User: The target is an AlpA family phage regulatory protein from Neisseriaceae.

Target sequence: MNQENLTAQEVADLLGIGRRTFLQNYATRPDFPDRIRISKKVQFWKSSEIAQWQDRHQEKRPKVEPV

Starting minibinder: HSSEQQLRELTEEVFRNIFRLAEIRSPEEFQRRYPENFRQLMRILERARRNPGDEEGIDILLEPFFRDLYNLVMRERAAAQQ

Advisor: All structures and binding effects here are computed predictions, not measurements.

User: The first round is E63W with R75I: keep or toss, binding-wise?

Advisor: Toss; predicted binding worsens. On binder helix 4, E63 lies against target T7 and forms a salt bridge with target R19, while binder R75 touches target M1. The variant cannot be placed reliably. Losing the charge pair may matter, but the two mutations cannot be judged separately.

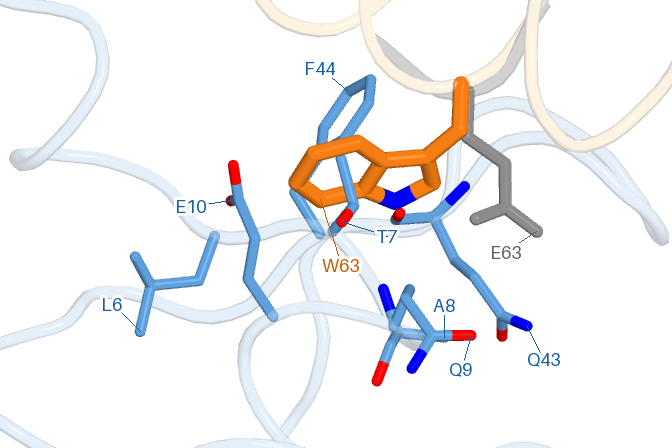
E63W on the earlier pose near target T7 and F44, with the old side chain gray, the new one orange and target residues blue. The close-ups each come from a single predicted structure, whose polar contacts are dashed; only those that persist from model to model count as bonds in the text.

User: Does R67Y with R75V undermine what the working design already does well?

Advisor: Yes, the pair undermines predicted binding. Binder R67, on helix 4, contacts target N2, N5, T7 and F44, hydrogen-bonds to the N5 backbone and pairs with target E10. No dependable binding mode emerges for the variant. Tyrosine lacks the charge to pair with E10, though R75V may contribute too.

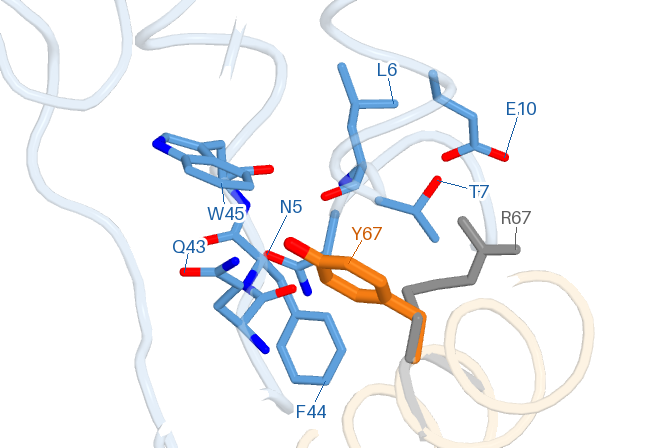
R67Y on the earlier pose, near target N5, E10 and F44.

User: Would L21P likely compromise the binder's hold?

Advisor: Yes, the modelled hold weakens. Binder L21, on helix 1, rests against target I38, whereas the variant's placement is uncertain. Proline probably both shrinks that hydrophobic contact and disturbs the helix.

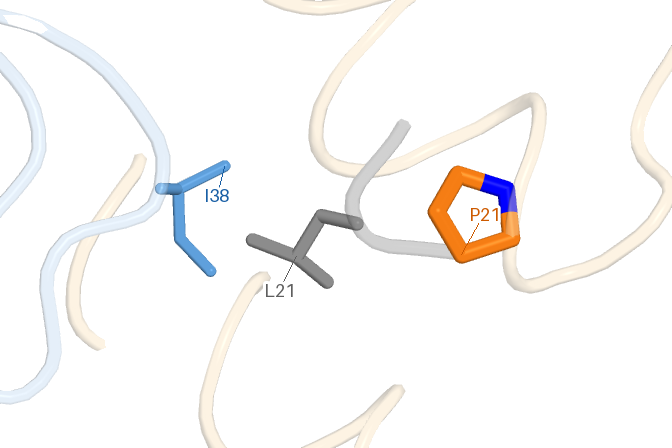
L21P on the earlier pose, beside target I38.

User: If we swap in R20Y, does the binder hold on any differently?

Advisor: Not really; the prediction is about the same. Binder R20 touches target I38 and hydrogen-bonds to its backbone, while tyrosine only grazes it. New contacts from binder E56 and I60 to target R19 may compensate. The working design keeps R20.

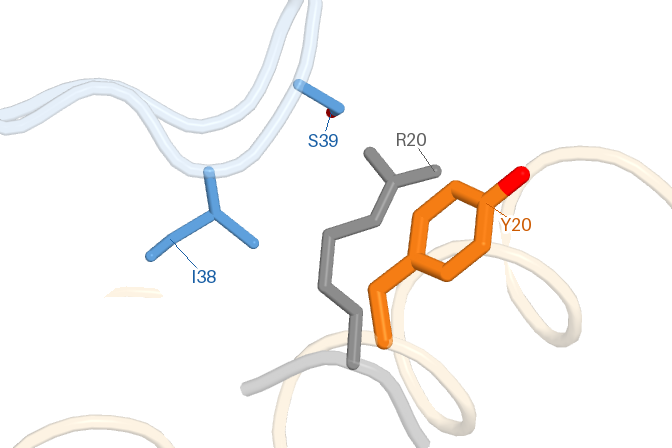
R20Y beside target I38 and S39.

User: R67F: keep or toss?

Advisor: Toss; computed binding is far worse, with no trustworthy placement. Phenylalanine offers bulk but neither the salt bridge to target E10 nor the hydrogen bond to the target's N5 backbone, suggesting that this site depends on arginine's polar tip.

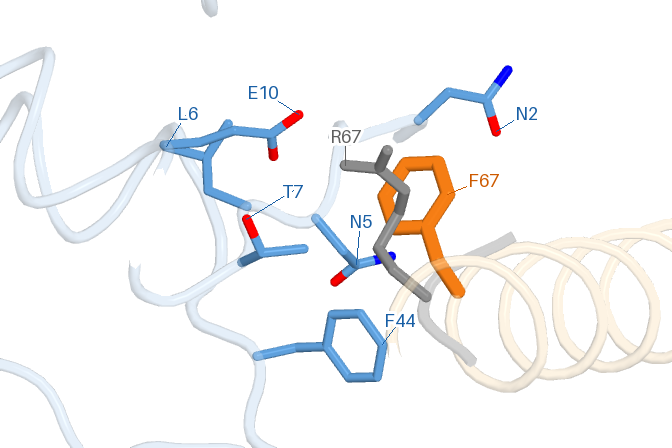
R67F among target N5, T7, E10 and F44.

User: Does Y70P undermine the working design?

Advisor: Yes, binding is expected to suffer. Binder Y70 covers a hydrophobic patch of target I36, I38 and F44, and the variant has no clear docking position. Proline removes the ring and probably strains helix 4.

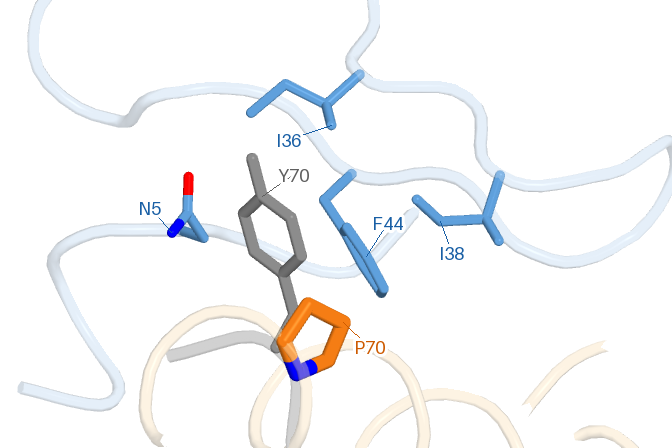
Y70P on the earlier pose, near target I36, I38 and F44.

User: Is N17E likely to compromise the hold?

Advisor: Unlikely; the predicted hold stays about the same. Glutamate preserves the hydrogen bond to target S39 but leans on S39 instead of target V42. Elsewhere, contacts gained with target K41 and R19 may offset those lost with I38 and F44. The working design is still the starting sequence.

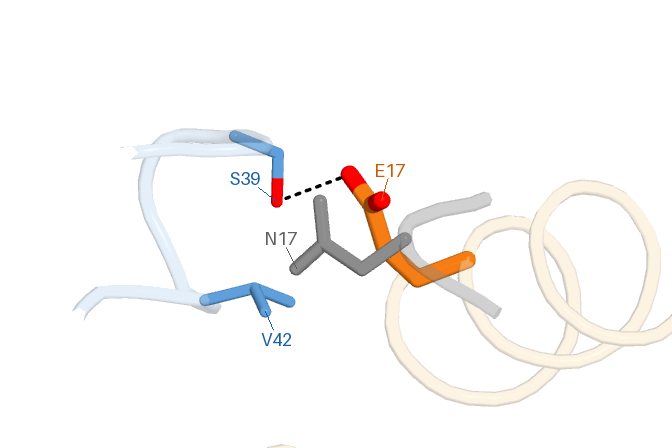
N17E beside target S39 and V42.

User: If we swap in F66R and D68W, does the hold change?

Advisor: Yes, the binder is predicted to lose hold. Binder F66 sits against target V42 and F44, while binder D68 only brushes target N2. The variant's contacts are uncertain. A charge may suit that hydrophobic surface poorly, but this round does not isolate F66R.

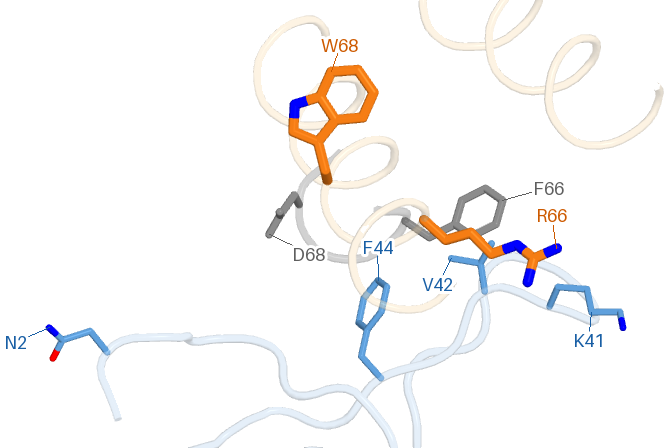
F66R and D68W with target N2, V42 and F44.

User: N71D: keep or toss, for binding?

Advisor: Keep; predicted binding improves, and N71D enters the working design. Both side chains hydrogen-bond from helix 4 to target N5, and the salt bridge from binder E56 to target R20 disappears. Aspartate may accept the hydrogen bond more strongly, but the contacts alone do not explain the gain.

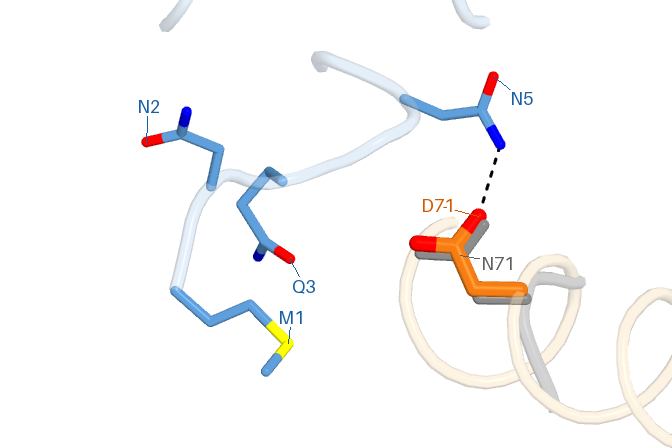
N71D near target Q3 and N5.

User: Does E13D with R67G undermine what this design does well?

Advisor: Yes, predicted binding falls sharply, and no convincing complex emerges. Binder E13 only skims target K41, whereas glycine removes the side chain reaching target N5, T7, E10 and F44. Given R67F, position 67 is the likelier cause, though it is not isolated here.

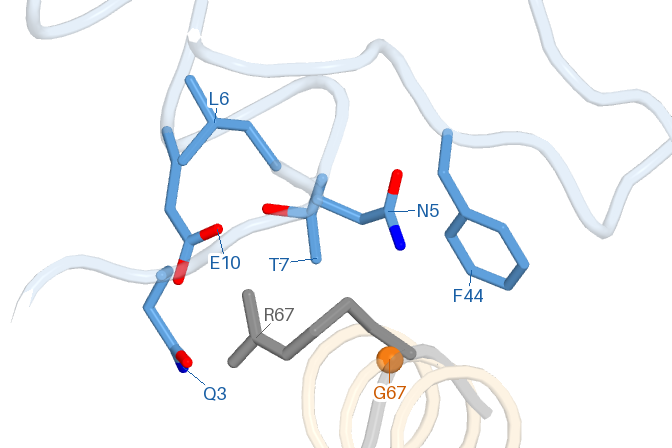
R67G on the earlier pose, near target N5, T7, E10 and F44.

User: Would N17D with R47E likely compromise the hold?

Advisor: Unlikely; the hold is expected to tighten, so both join the working design. Binder D17 keeps asparagine's hydrogen bond to target S39 and contact with V42, and binder E13 now settles against target K41. Position 47, on binder helix 3, has no lasting target contact before or after. Added negative charge may suit the target's basic residues, but neither mutation can take sole credit.

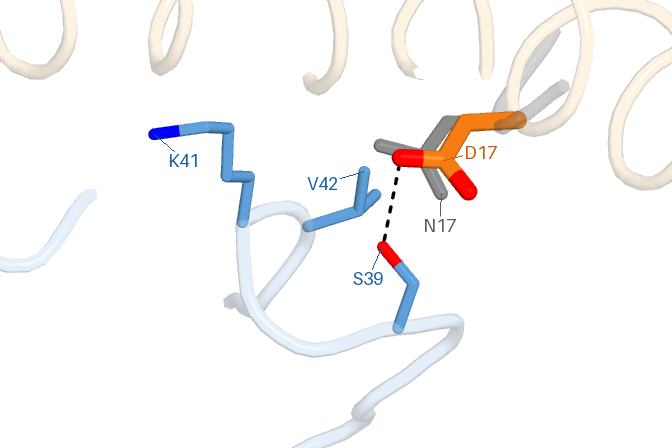
N17D beside target S39, K41 and V42.

User: With R67Q swapped in, does the binder hold on differently?

Advisor: Yes, its modelled hold loosens. Glutamine still bonds to the target's N5 backbone and touches T7 and F44, but the salt bridge to target E10 becomes a hydrogen bond. Binder P64 also loses target T7, and binder D71 its bond to target N5. Positive charge seems to matter, and R67 stays.

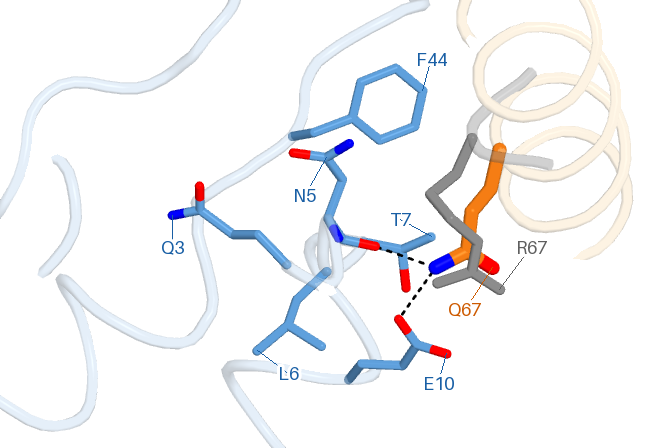
R67Q among target N5, T7, E10 and F44.

User: F66L: keep or toss?

Advisor: Keep; computed binding improves greatly. Phenylalanine contacts target V42 and F44, while leucine contacts K41 and V42. Binder L21, E56 and L62 also gain packing against target V42, R19 and K41, respectively. A smaller side chain that remains hydrophobic may let both helices sit more snugly.

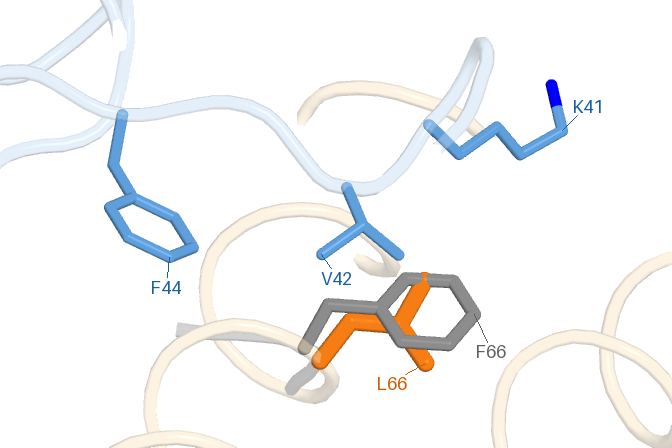
F66L beside target K41, V42 and F44.

User: Does R20Q with E56H undermine the working design, now carrying F66L?

Advisor: Yes, severely, according to the prediction. Binder Q20 retains the hydrogen bond to the target's I38 backbone. In the working design, however, E56 forms salt bridges with target R19 and R20, and histidine merely brushes target Q9 and R19. Those lost bridges are the likelier cause, though R20Q may contribute.

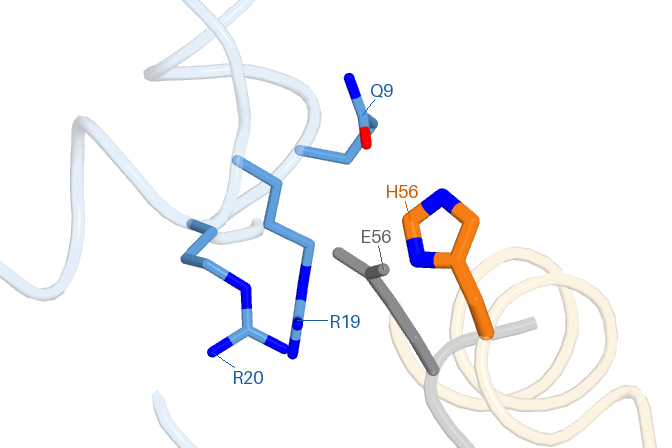
E56H near target Q9, R19 and R20.

User: Would E56F alone compromise the hold?

Advisor: Yes, the predicted hold is far weaker. Phenylalanine hardly reaches target R19 and forms neither bridge. A new salt bridge from binder E55 to target K41 does not make up the loss, which suggests that the two target arginines need an acidic partner.

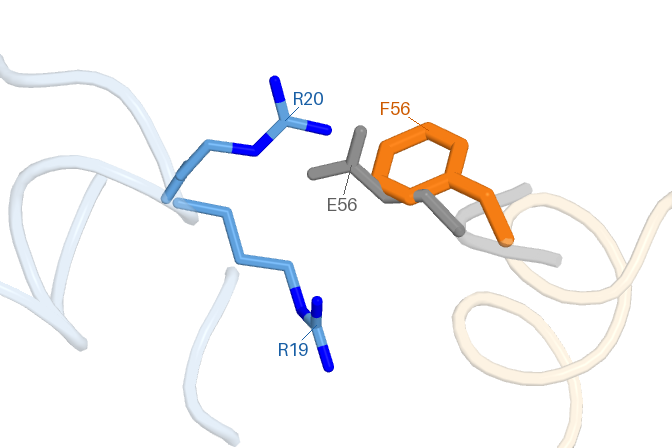
E56F beside target R19 and R20.

User: If we swap in L10K and E56K, is the hold any different?

Advisor: Yes, it is computed to be much weaker. Binder L10 only grazes target K41, and neither new lysine finds a steady partner. The bridges from position 56 vanish, as does the one from binder D59 to target K41. The target arginines may repel K56, although the share due to L10K is unknown.

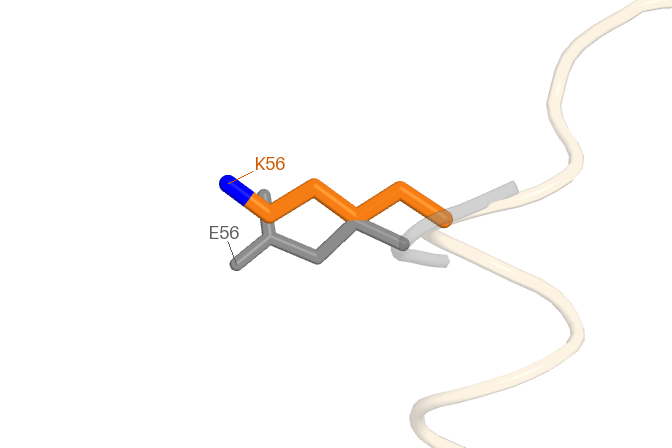
E56K with the old binder laid onto the new pose and no target residue near enough to draw.

User: L21A: keep or toss?

Advisor: Toss; predicted binding drops steeply. Binder L21 nestles against target I38 and V42, while alanine makes no lasting contact. Alanine suits helices, so the loss probably reflects missing hydrophobic reach, which also fits L21P.

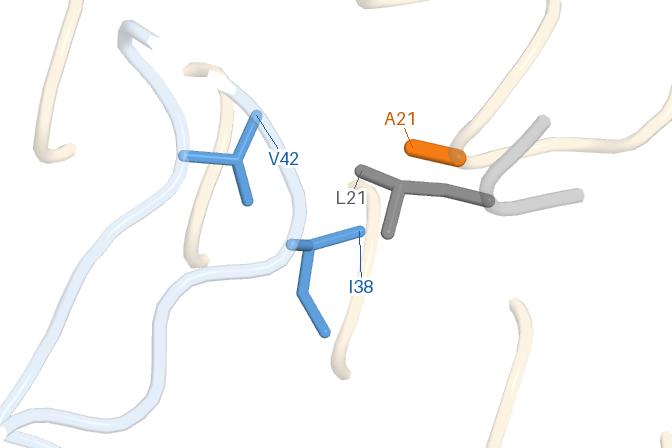
L21A beside target I38 and V42.

User: Which design comes out best?

Advisor: The one carrying N17D, R47E, F66L and N71D. It is predicted to bind far better than the start, with a confidently modelled interface.

Final sequence: HSSEQQLRELTEEVFRDIFRLAEIRSPEEFQRRYPENFRQLMRILEEARRNPGDEEGIDILLEPFLRDLYDLVMRERAAAQQ

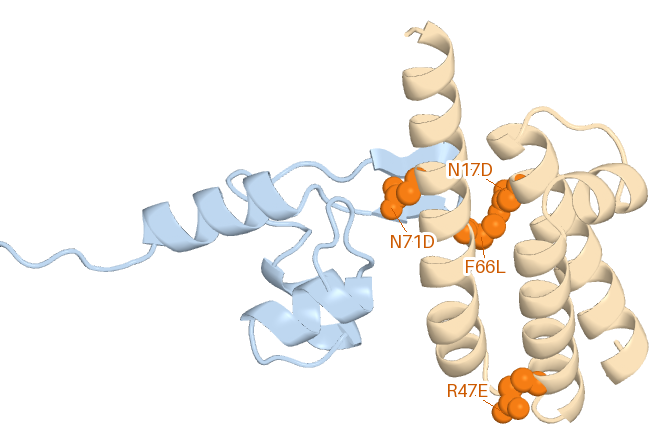
The final complex, with the target pale blue, the binder pale orange and side chains that differ from the start as orange spheres.

User: What does this target want from a binder?

Advisor: The predictions favor matched charges around a hydrophobic center, presented by binder helices 1 and 4. They favor arginine at binder position 67, facing target E10 and the N5 backbone, and glutamate at 56, facing target R19 and R20. Binder D59 and E63 add salt bridges to target K41 and R19, though neither is tested alone.

In the center, they favor leucine at binder positions 21 and 66, which together with Y70 cover target I38, V42 and F44. Size appears to be specific to each site: leucine beats the smaller alanine at 21 and the larger phenylalanine at 66. At the edges, aspartate at 71 suits target Q3 and N5, while asparagine, glutamate and aspartate at 17 all hydrogen-bond to target S39.

The predictions argue against removing the charge at binder position 56 or 67, shortening L21, putting proline in the contacting helices and, less certainly, placing a charge at 66.